# Mutating a minibinder against a UspA domain

The target is a UspA domain-containing protein from the Terrabacteria group, and the sequence here may be just one domain of it.

Target sequence: MERTARHILVATDLSPSTGPLFAVASSLVRPGAEVIGLHVYTPEDYVAVQRETGMPIDQYLANIRAEMRFQADQAGIPPASIRFEIVEGWSVPEQILSAATRFGAALIVMATHGRTGLRRALMGSVAEEVLRRAGTPVLIAPTAALDALRTREGVHAA

Starting design: MSLEELFEEWDELAEEKSGGYLFPLVIKKEYLEEVKEVLEELAKEYKDLEYFIFRTVQEDQAVIYLAMDDFEEFLEALKKVIDVIEELEE

Modelled complex:
Amino acid sequence: MERTARHILVATDLSPSTGPLFAVASSLVRPGAEVIGLHVYTPEDYVAVQRETGMPIDQYLANIRAEMRFQADQAGIPPASIRFEIVEGWSVPEQILSAATRFGAALIVMATHGRTGLRRALMGSVAEEVLRRAGTPVLIAPTAALDALRTREGVHAA
Amino acid sequence: MSLEELFEEWDELAEEKSGGYLFPLVIKKEYLEEVKEVLEELAKEYKDLEYFIFRTVQEDQAVIYLAMDDFEEFLEALKKVIDVIEELEE
Repeated sequence: MERTARHILVATDLSPSTGPLFAVASSLVRPGAEVIGLHVYTPEDYVAVQRETGMPIDQYLANIRAEMRFQADQAGIPPASIRFEIVEGWSVPEQILSAATRFGAALIVMATHGRTGLRRALMGSVAEEVLRRAGTPVLIAPTAALDALRTREGVHAA
Repeated sequence: MSLEELFEEWDELAEEKSGGYLFPLVIKKEYLEEVKEVLEELAKEYKDLEYFIFRTVQEDQAVIYLAMDDFEEFLEALKKVIDVIEELEE
């Protein structure tokens, strides 16, 4: 971070379809740099979970970290080569852009769409806003490409 | 073409190229000539490499669509492109 390491930022909404993003980032990252898994949640995201389940914030954050670690493990990334960042903010694209600057990312890796096809246009606006404002290269993974990677790697729902 | 329309087109192309790997890379337009030189050299090394370059309504951006049949070769080619871009930003 304080060196000129060329980290790669993987922005994920935690959907299972984003697991292959970690594999792509791991293959691209240079020696001496890290893959940084980033999840942005809004205050409303946590409030909704807290209201439904009573889950304390520490457990909420631990669950997010565990999901990112699970996806990274499935991608074969050594634990020493990846770091996870969880950020709270009202604007998902703002937090992705801010994180890329703060962590010195040389590349942002993200999907074009979020959790479901129903929200394709809405989640596309996060990717669109990042692309309009990023000063860092952005690798975009279309949904079909991510699905093809999951199939070729033999990952199927039971 | 808007970025949203481009994303939808990319999704459709990725479905058509189901035997290949397809990740668009968005870069600053000013890097395009050096990146094209790298892609032309990669096309000599990897005979199944196809690439396309798109312009968006964002005048300062270019989009590189890179397709290859082998995942590890695809990542190798992509890494070489990223390396050139990073050198240009220095």

The 90-residue binder lays its first strand alongside a target strand, with backbone hydrogen bonds from binder P24 to target I140 and from binder V26 to target V138. Binder helix 1 rests against target L131, I140 and P142. On the other side, helix 3 covers target V24, L28 and L107, and acidic residues near its end pair with target R6 and R30.

All structures and binding effects here are computed rather than measured, and they may be mistaken. Mutations are always in the binder, and each mutant is compared with the working design, the best one so far.

## 1. F23Q and I82W

F23Q with I82W is expected to give a weaker binder. F23, on strand 1, normally sits among target V24, L139, A141, A145 and L149, while I82 on helix 3 meets target L107. The mutant cannot be placed reliably. A polar amide probably suits that oily pocket poorly, though the bulky tryptophan could also be responsible.

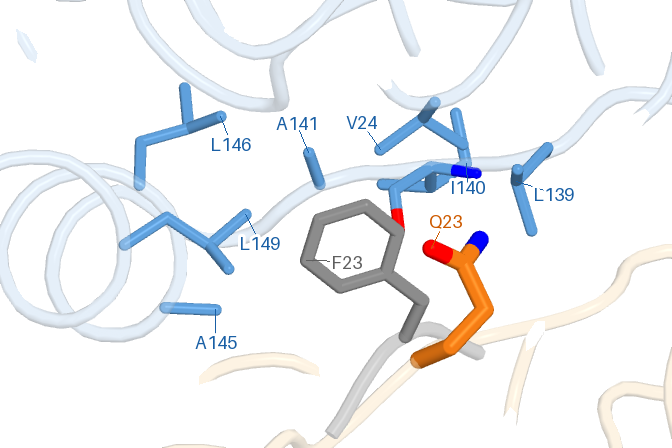
F23Q overlaid on the earlier pose near target V24, L139 and L149, with the old side chain gray, the new one orange and target residues blue. Throughout, dashed lines are the polar contacts of just the one model drawn; some don't hold up in repeat predictions, and the text doesn't count them.

## 2. E15D and Y21F

The mutant carrying E15D and Y21F scores about level with the working design. In its loop, F21 keeps the tyrosine's contacts with target L149 and R152 and adds A148, so the hydroxyl seems dispensable. On helix 1, E15 has no lasting partner and D15 only grazes target A144. Neither mutation is kept.

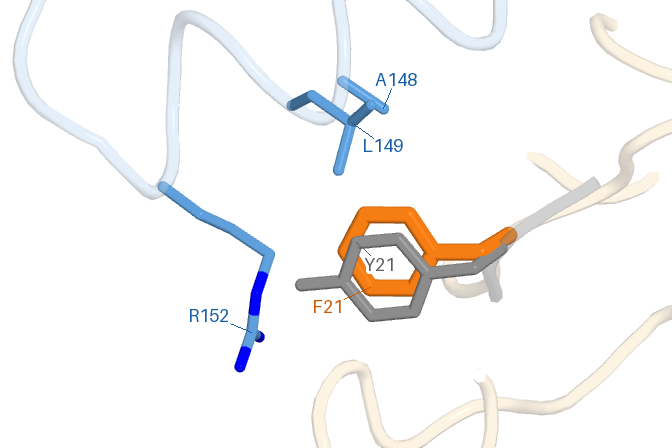
Y21F beside target A148, L149 and R152.

## 3. Y21W and L78Y

Together, Y21W and L78Y are predicted to diminish binding sharply. Y21 lies against target L149 and R152, and L78 of helix 3 fits between target L28 and L139. With both enlarged, no dependable pose emerges. Crowding is plausible at either site.

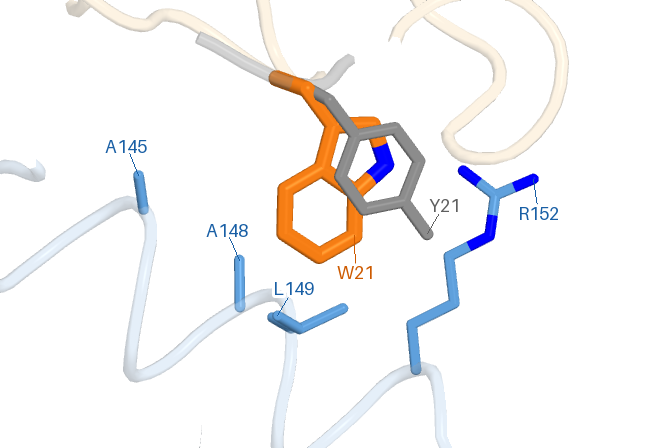
Y21W with target A145, A148, L149 and R152.

## 4. K28R and F71M

Pairing K28R with F71M is computed to be strongly unfavorable. K28 on strand 1 touches target G135, and F71 on helix 3 touches target L149. The mutant's placement is uncertain, and the old contacts do not explain such a large penalty for fairly mild substitutions.

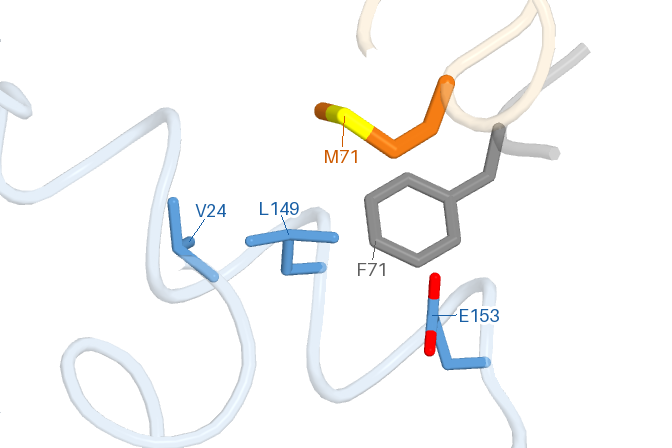
F71M near target V24, L149 and E153.

## 5. F23Y and E86S

F23Y plus E86S is expected to hurt badly. The model finds no convincing complex, so any explanation rests on the original contacts. Tyrosine would bring a hydroxyl into the nonpolar pocket around F23. Serine, on helix 3, cannot reproduce the salt bridges from E86 to target R6 and R30.

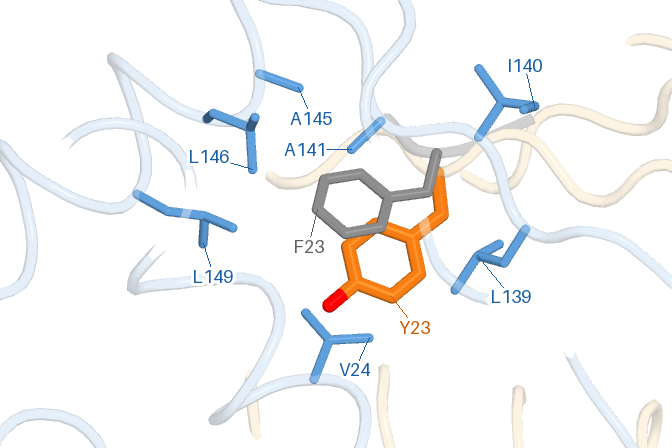
F23Y superimposed on the earlier pose, among target V24, L139, A141 and L149.

## 6. Q58I and E90Y

With Q58I and E90Y, predicted binding is essentially unchanged. Loop residue 58 trades a hydrogen bond to target R132 for nonpolar contact with L131 and R132. The terminal residue 90 gives up its salt bridge to target R6 and leans on R3. Elsewhere, binder L3 reaches target R132 and binder D11 pairs with target R119. Gains and losses may cancel, and the working design stays.

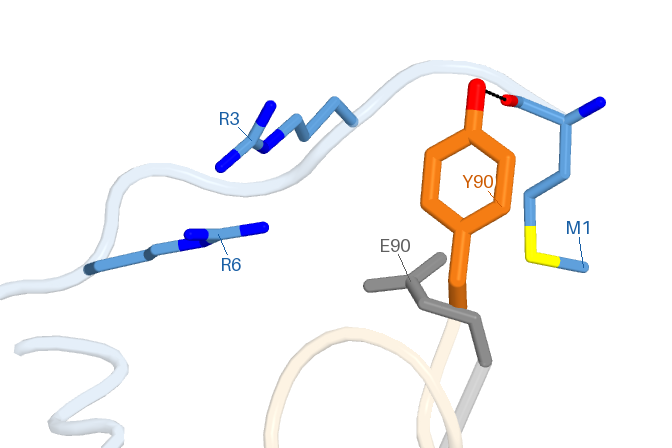
E90Y near target M1, R3 and R6.

## 7. F7G and L78K

The F7G, L78K mutant scores below the working design. F7 on helix 1 covers target T112, A127 and L131. Glycine removes that ring and tends to loosen helices, while lysine brings a charge to the spot between target L28 and L139. Either could explain why the mutant has no well-defined pose.

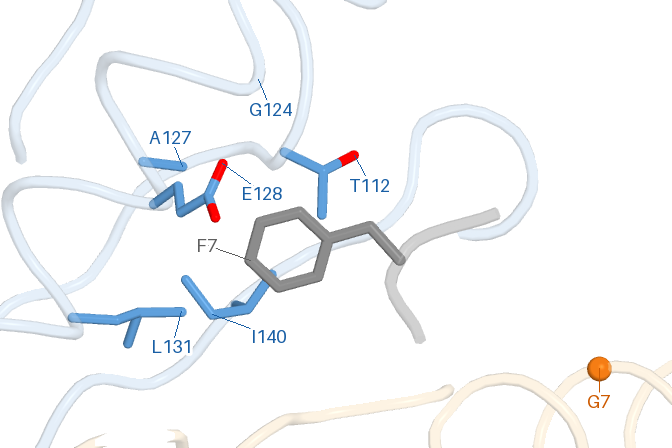
F7G mapped onto the earlier pose, facing target T112, A127 and L131.

## 8. P24M and E89K

P24M with E89K is expected to make a much stronger binder. M24 keeps the backbone hydrogen bond to target I140, though it lacks the proline's packing against I140 and P142. E89 on helix 3 only brushes target G135 and P137, and K89 has no consistent partner. New contacts join binder W10 to target T112, binder I27 to target P137, and binder D83 to target R6 through a salt bridge.

Proline has no backbone NH and fits strands poorly, so replacing it may let the paired strands settle. Neither mutation is tested alone, however, and both enter the working design.

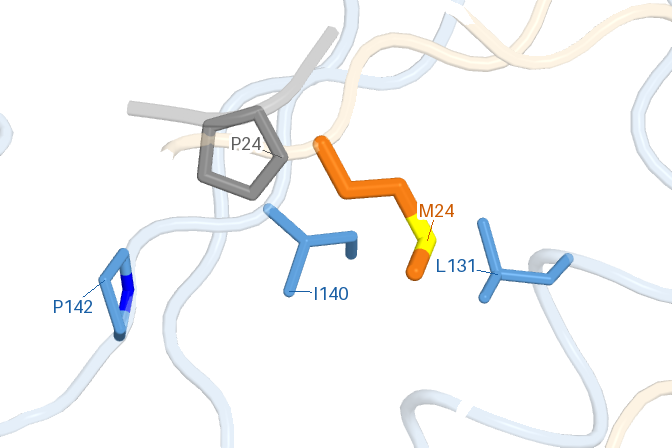
P24M alongside target L131, I140 and P142.

## 9. F7W and E8D

Changing helix 1 by F7W and E8D is computed to be unfavorable. In the new working design F7 only skims target G114, whereas W7 lies against R120, E128 and L131. D8 forms a salt bridge to target R120 that E8 lacks. The added contacts do not account for the result.

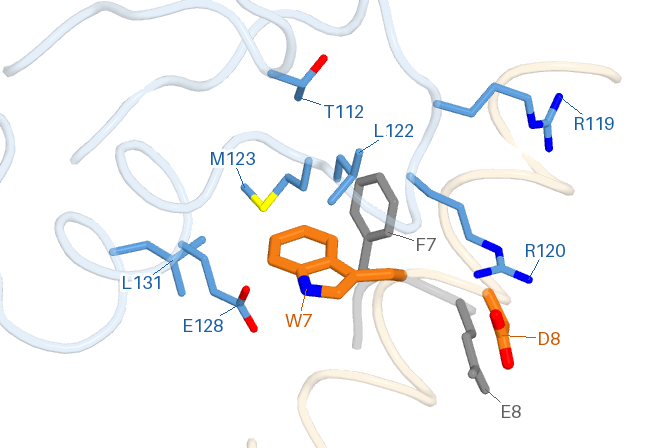
F7W and E8D with target R120, M123, E128 and L131.

## 10. F7Y and I85K

F7Y and I85K are predicted to diminish binding greatly. Y7 and binder M24 now meet target M123, and K85 on helix 3 still touches target P137 as the isoleucine does. Three contacts disappear: binder W10 with target I140, Y21 with target A148, and E86 with target A106. The binder may be seated less well, and a charge beside the nonpolar P137 could add to the cost.

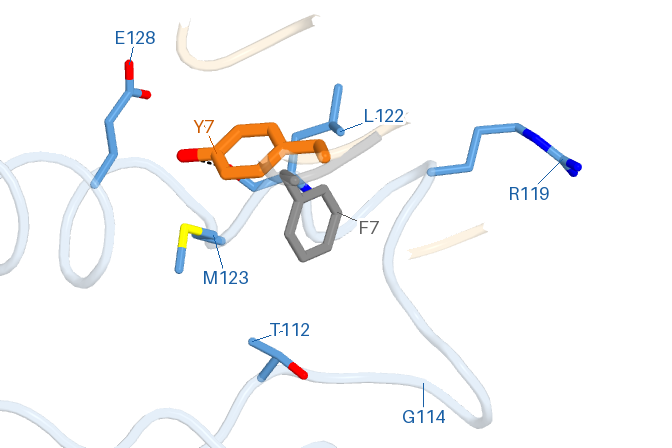
F7Y near target G114, M123 and E128.

## 11. D11N and I82M

A weaker binder is expected from D11N with I82M. On helix 1, residue 11 swaps glancing contact with target R115 and T116 for equally light contact with M123. M82 keeps target L107 and adds P137, while binder M24 gains packing with target I140 and binder E86 a salt bridge to target R6. These gains leave the decline unexplained, though losing a negative charge near the target's arginine-rich loop might matter.

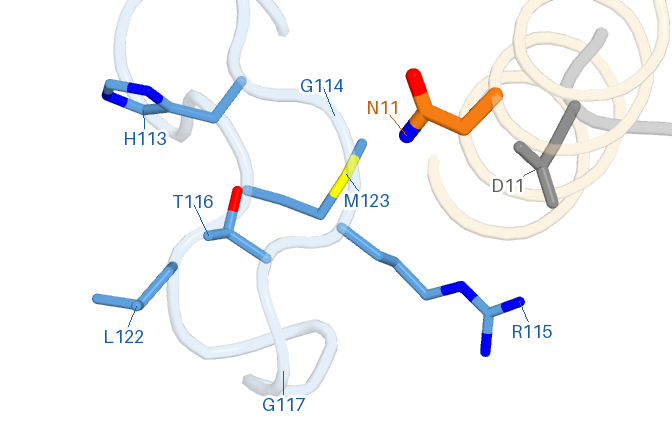
D11N beside target R115, T116 and M123.

## 12. E4H and E90D

E4H combined with E90D scores below the working design. E4 on helix 1 sits close to the like charge of target E128, and H4 removes that repulsion while hardly touching it. Residue 90 has no stable contact in either form. The interface offers no clear reason for the drop.

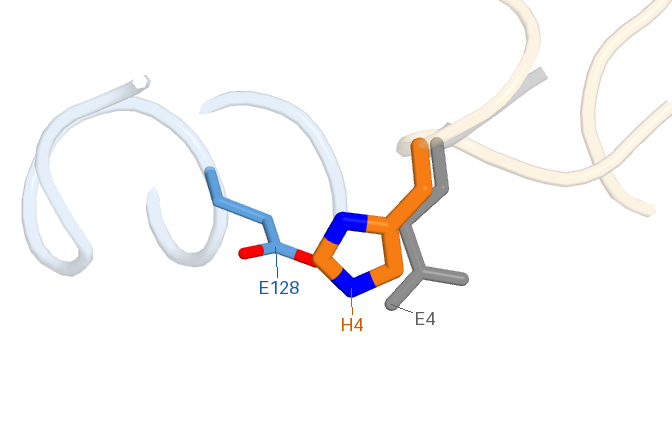
E4H next to target E128.

## 13. F71W and L78A

Two helix 3 mutations, F71W and L78A, are expected to hurt considerably. W71 retains the phenylalanine's contacts with target V24 and L149 and adds R152, while binder Y21 loses target A148. A78 loses target L139 and scarcely reaches L28. Alanine probably leaves a hollow in the hydrophobic interface, although the tryptophan may share the blame.

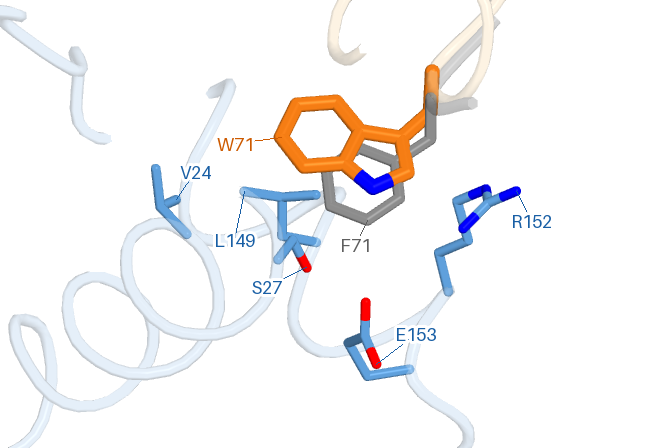
F71W among target V24, L149 and R152.

## 14. E86D and E87L

The combination of E86D and E87L is computed to be highly unfavorable. The shorter D86 makes a salt bridge with target R6 but no longer reaches A106, and binder D83 loses its own bridge to R6. L87 gives up the glutamate's faint touch on that arginine. Rearranging and thinning this acidic cluster may suit the target's basic patch less well.

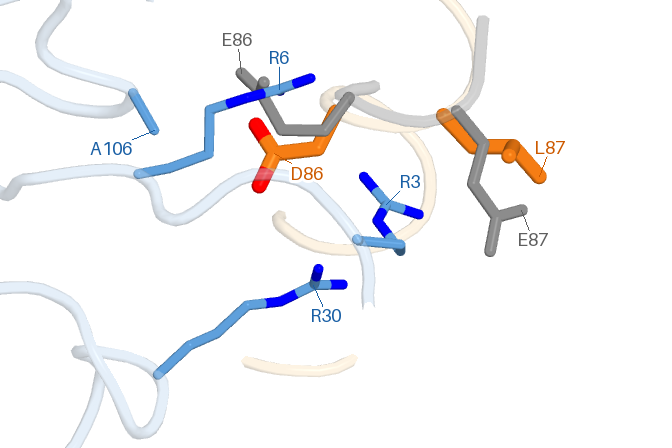
E86D and E87L facing target R6, R30 and A106.

## 15. L49V and F71K

L49V together with F71K is predicted to boost binding. Loop residue 49 has no regular target contact before or after. Residue 71 stops resting on target V24 and L149 and instead forms a backbone-to-backbone hydrogen bond with target R150. The pose shifts: binder M24 gains packing with target I140, while binder W10 loses I140 and binder E86 loses target A106.

The new bond does not use the lysine's charge, so the benefit may come from the repositioning. L49V could also contribute from within the binder's fold. Both mutations join the working design.

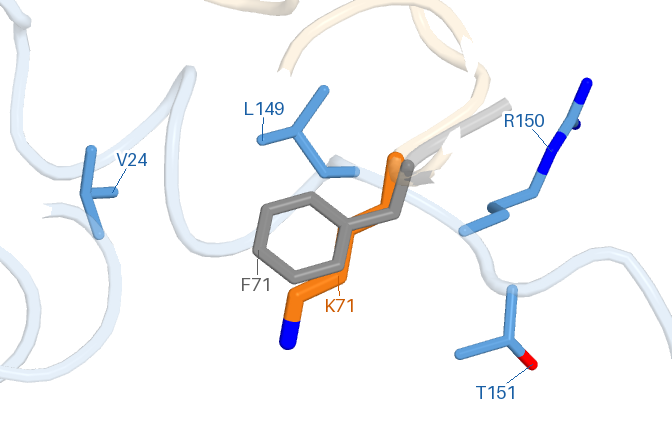
F71K with target V24, L149, R150 and T151.

## 16. Q58H and L78A

Q58H with L78A is expected to hurt. Both glutamine and histidine at 58 make only marginal contact with target R132. A78 still meets target L28 but loses L139, as in mutant 13. That gap is the likelier cause, despite new contacts from binder W10 to target A141 and binder E86 to target A106.

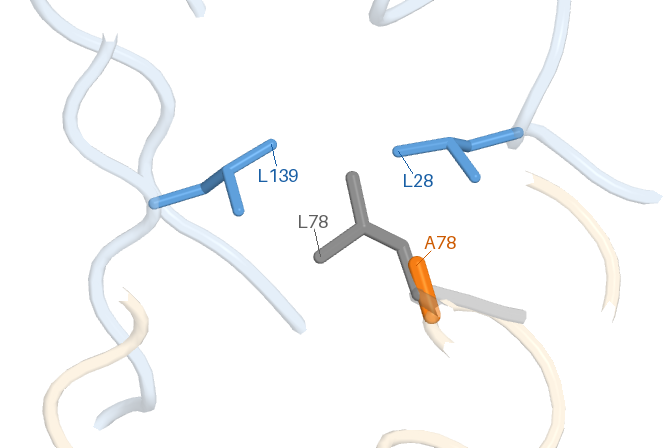
L78A between target L28 and L139.

## 17. E72Q and E86D

The E72Q, E86D mutant is expected to be a weaker binder. On helix 3, Q72 loses the glutamate's light contact with target T151 and R152. D86 only grazes target R6 and A106, where E86 lies firmly against R6. Binder I82 picks up R6, but binder L75 loses target L28. As in mutant 14, aspartate may be too short to stand in for glutamate.

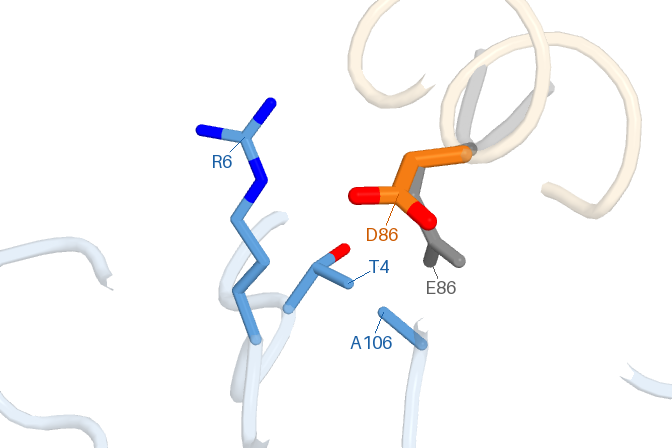
E86D near target T4, R6 and A106.

## 18. E15R and L78F

With E15R and L78F, the mutant scores far below the working design. Residue 15 has no persistent partner either way. F78 keeps target L139 but loses L28, and binder L25 loses L139, although binder E86 regains target A106. The rigid ring seems to disturb a cluster that leucine fits, but the charge reversal at 15 cannot be excluded.

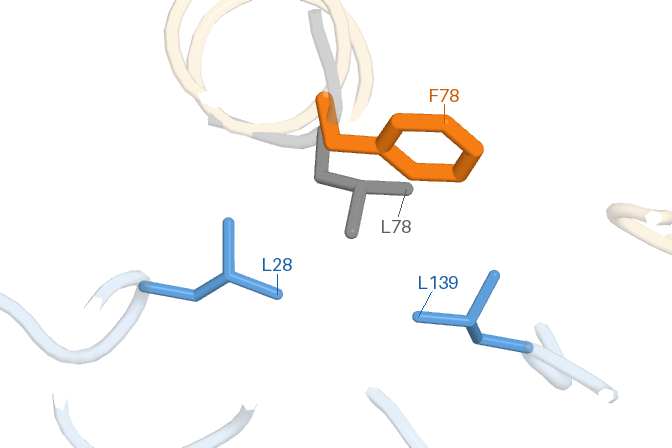
L78F against target L28 and L139.

## The final design

The best design overall is mutant 15, which carries P24M, L49V, F71K and E89K. It is expected to be a much stronger binder than the starting design, and its interface is modelled with confidence.

Final sequence: MSLEELFEEWDELAEEKSGGYLFMLVIKKEYLEEVKEVLEELAKEYKDVEYFIFRTVQEDQAVIYLAMDDKEEFLEALKKVIDVIEELKE

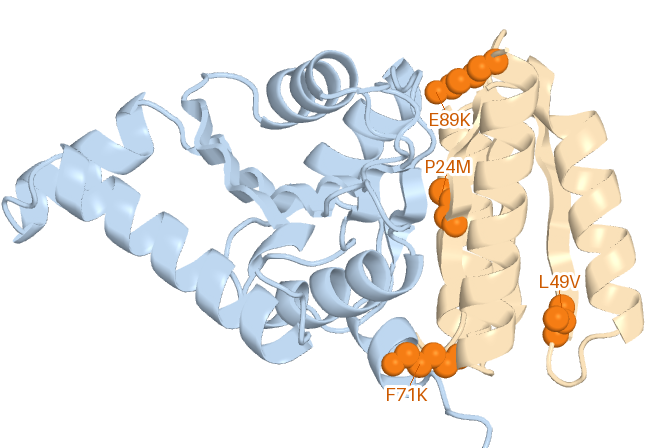
The final complex, with the target pale blue, the binder pale orange and the side chains that differ from the start as orange spheres.

## What this target wants

The predictions favor a binder strand that pairs with target V138 and I140 through binder residues 26 and 24, with methionine preferred to proline at 24. Backbone bonds from binder D69 and K71 to target R150, and bonds from binder Q61 to the target backbone at L131 and A134, secure the edges. Every mutant carries two mutations, so preferences at single positions remain inferences.

Hydrophobic side chains of the appropriate size flank the paired strands. Binder F23 lies against target A141, A145, L146 and L149, and binder L78 spans target L28 and L139. Binder I82 and I85 cover target L107 and P137. On the opposite side, binder L3, F7 and V26 gather around target L131, and binder W10 meets target P142. At the rim, the models favor acidic D83 facing target R6 and R30, with the long side chain of E86 against R6.

The predictions argue against added polarity at 23, shortening E86, and the replacements tried for F7 and I82. They argue most consistently against changing L78, where smaller, aromatic and charged substitutes all appear in poorer mutants. Extra contacts alone are no reliable sign of better predicted binding.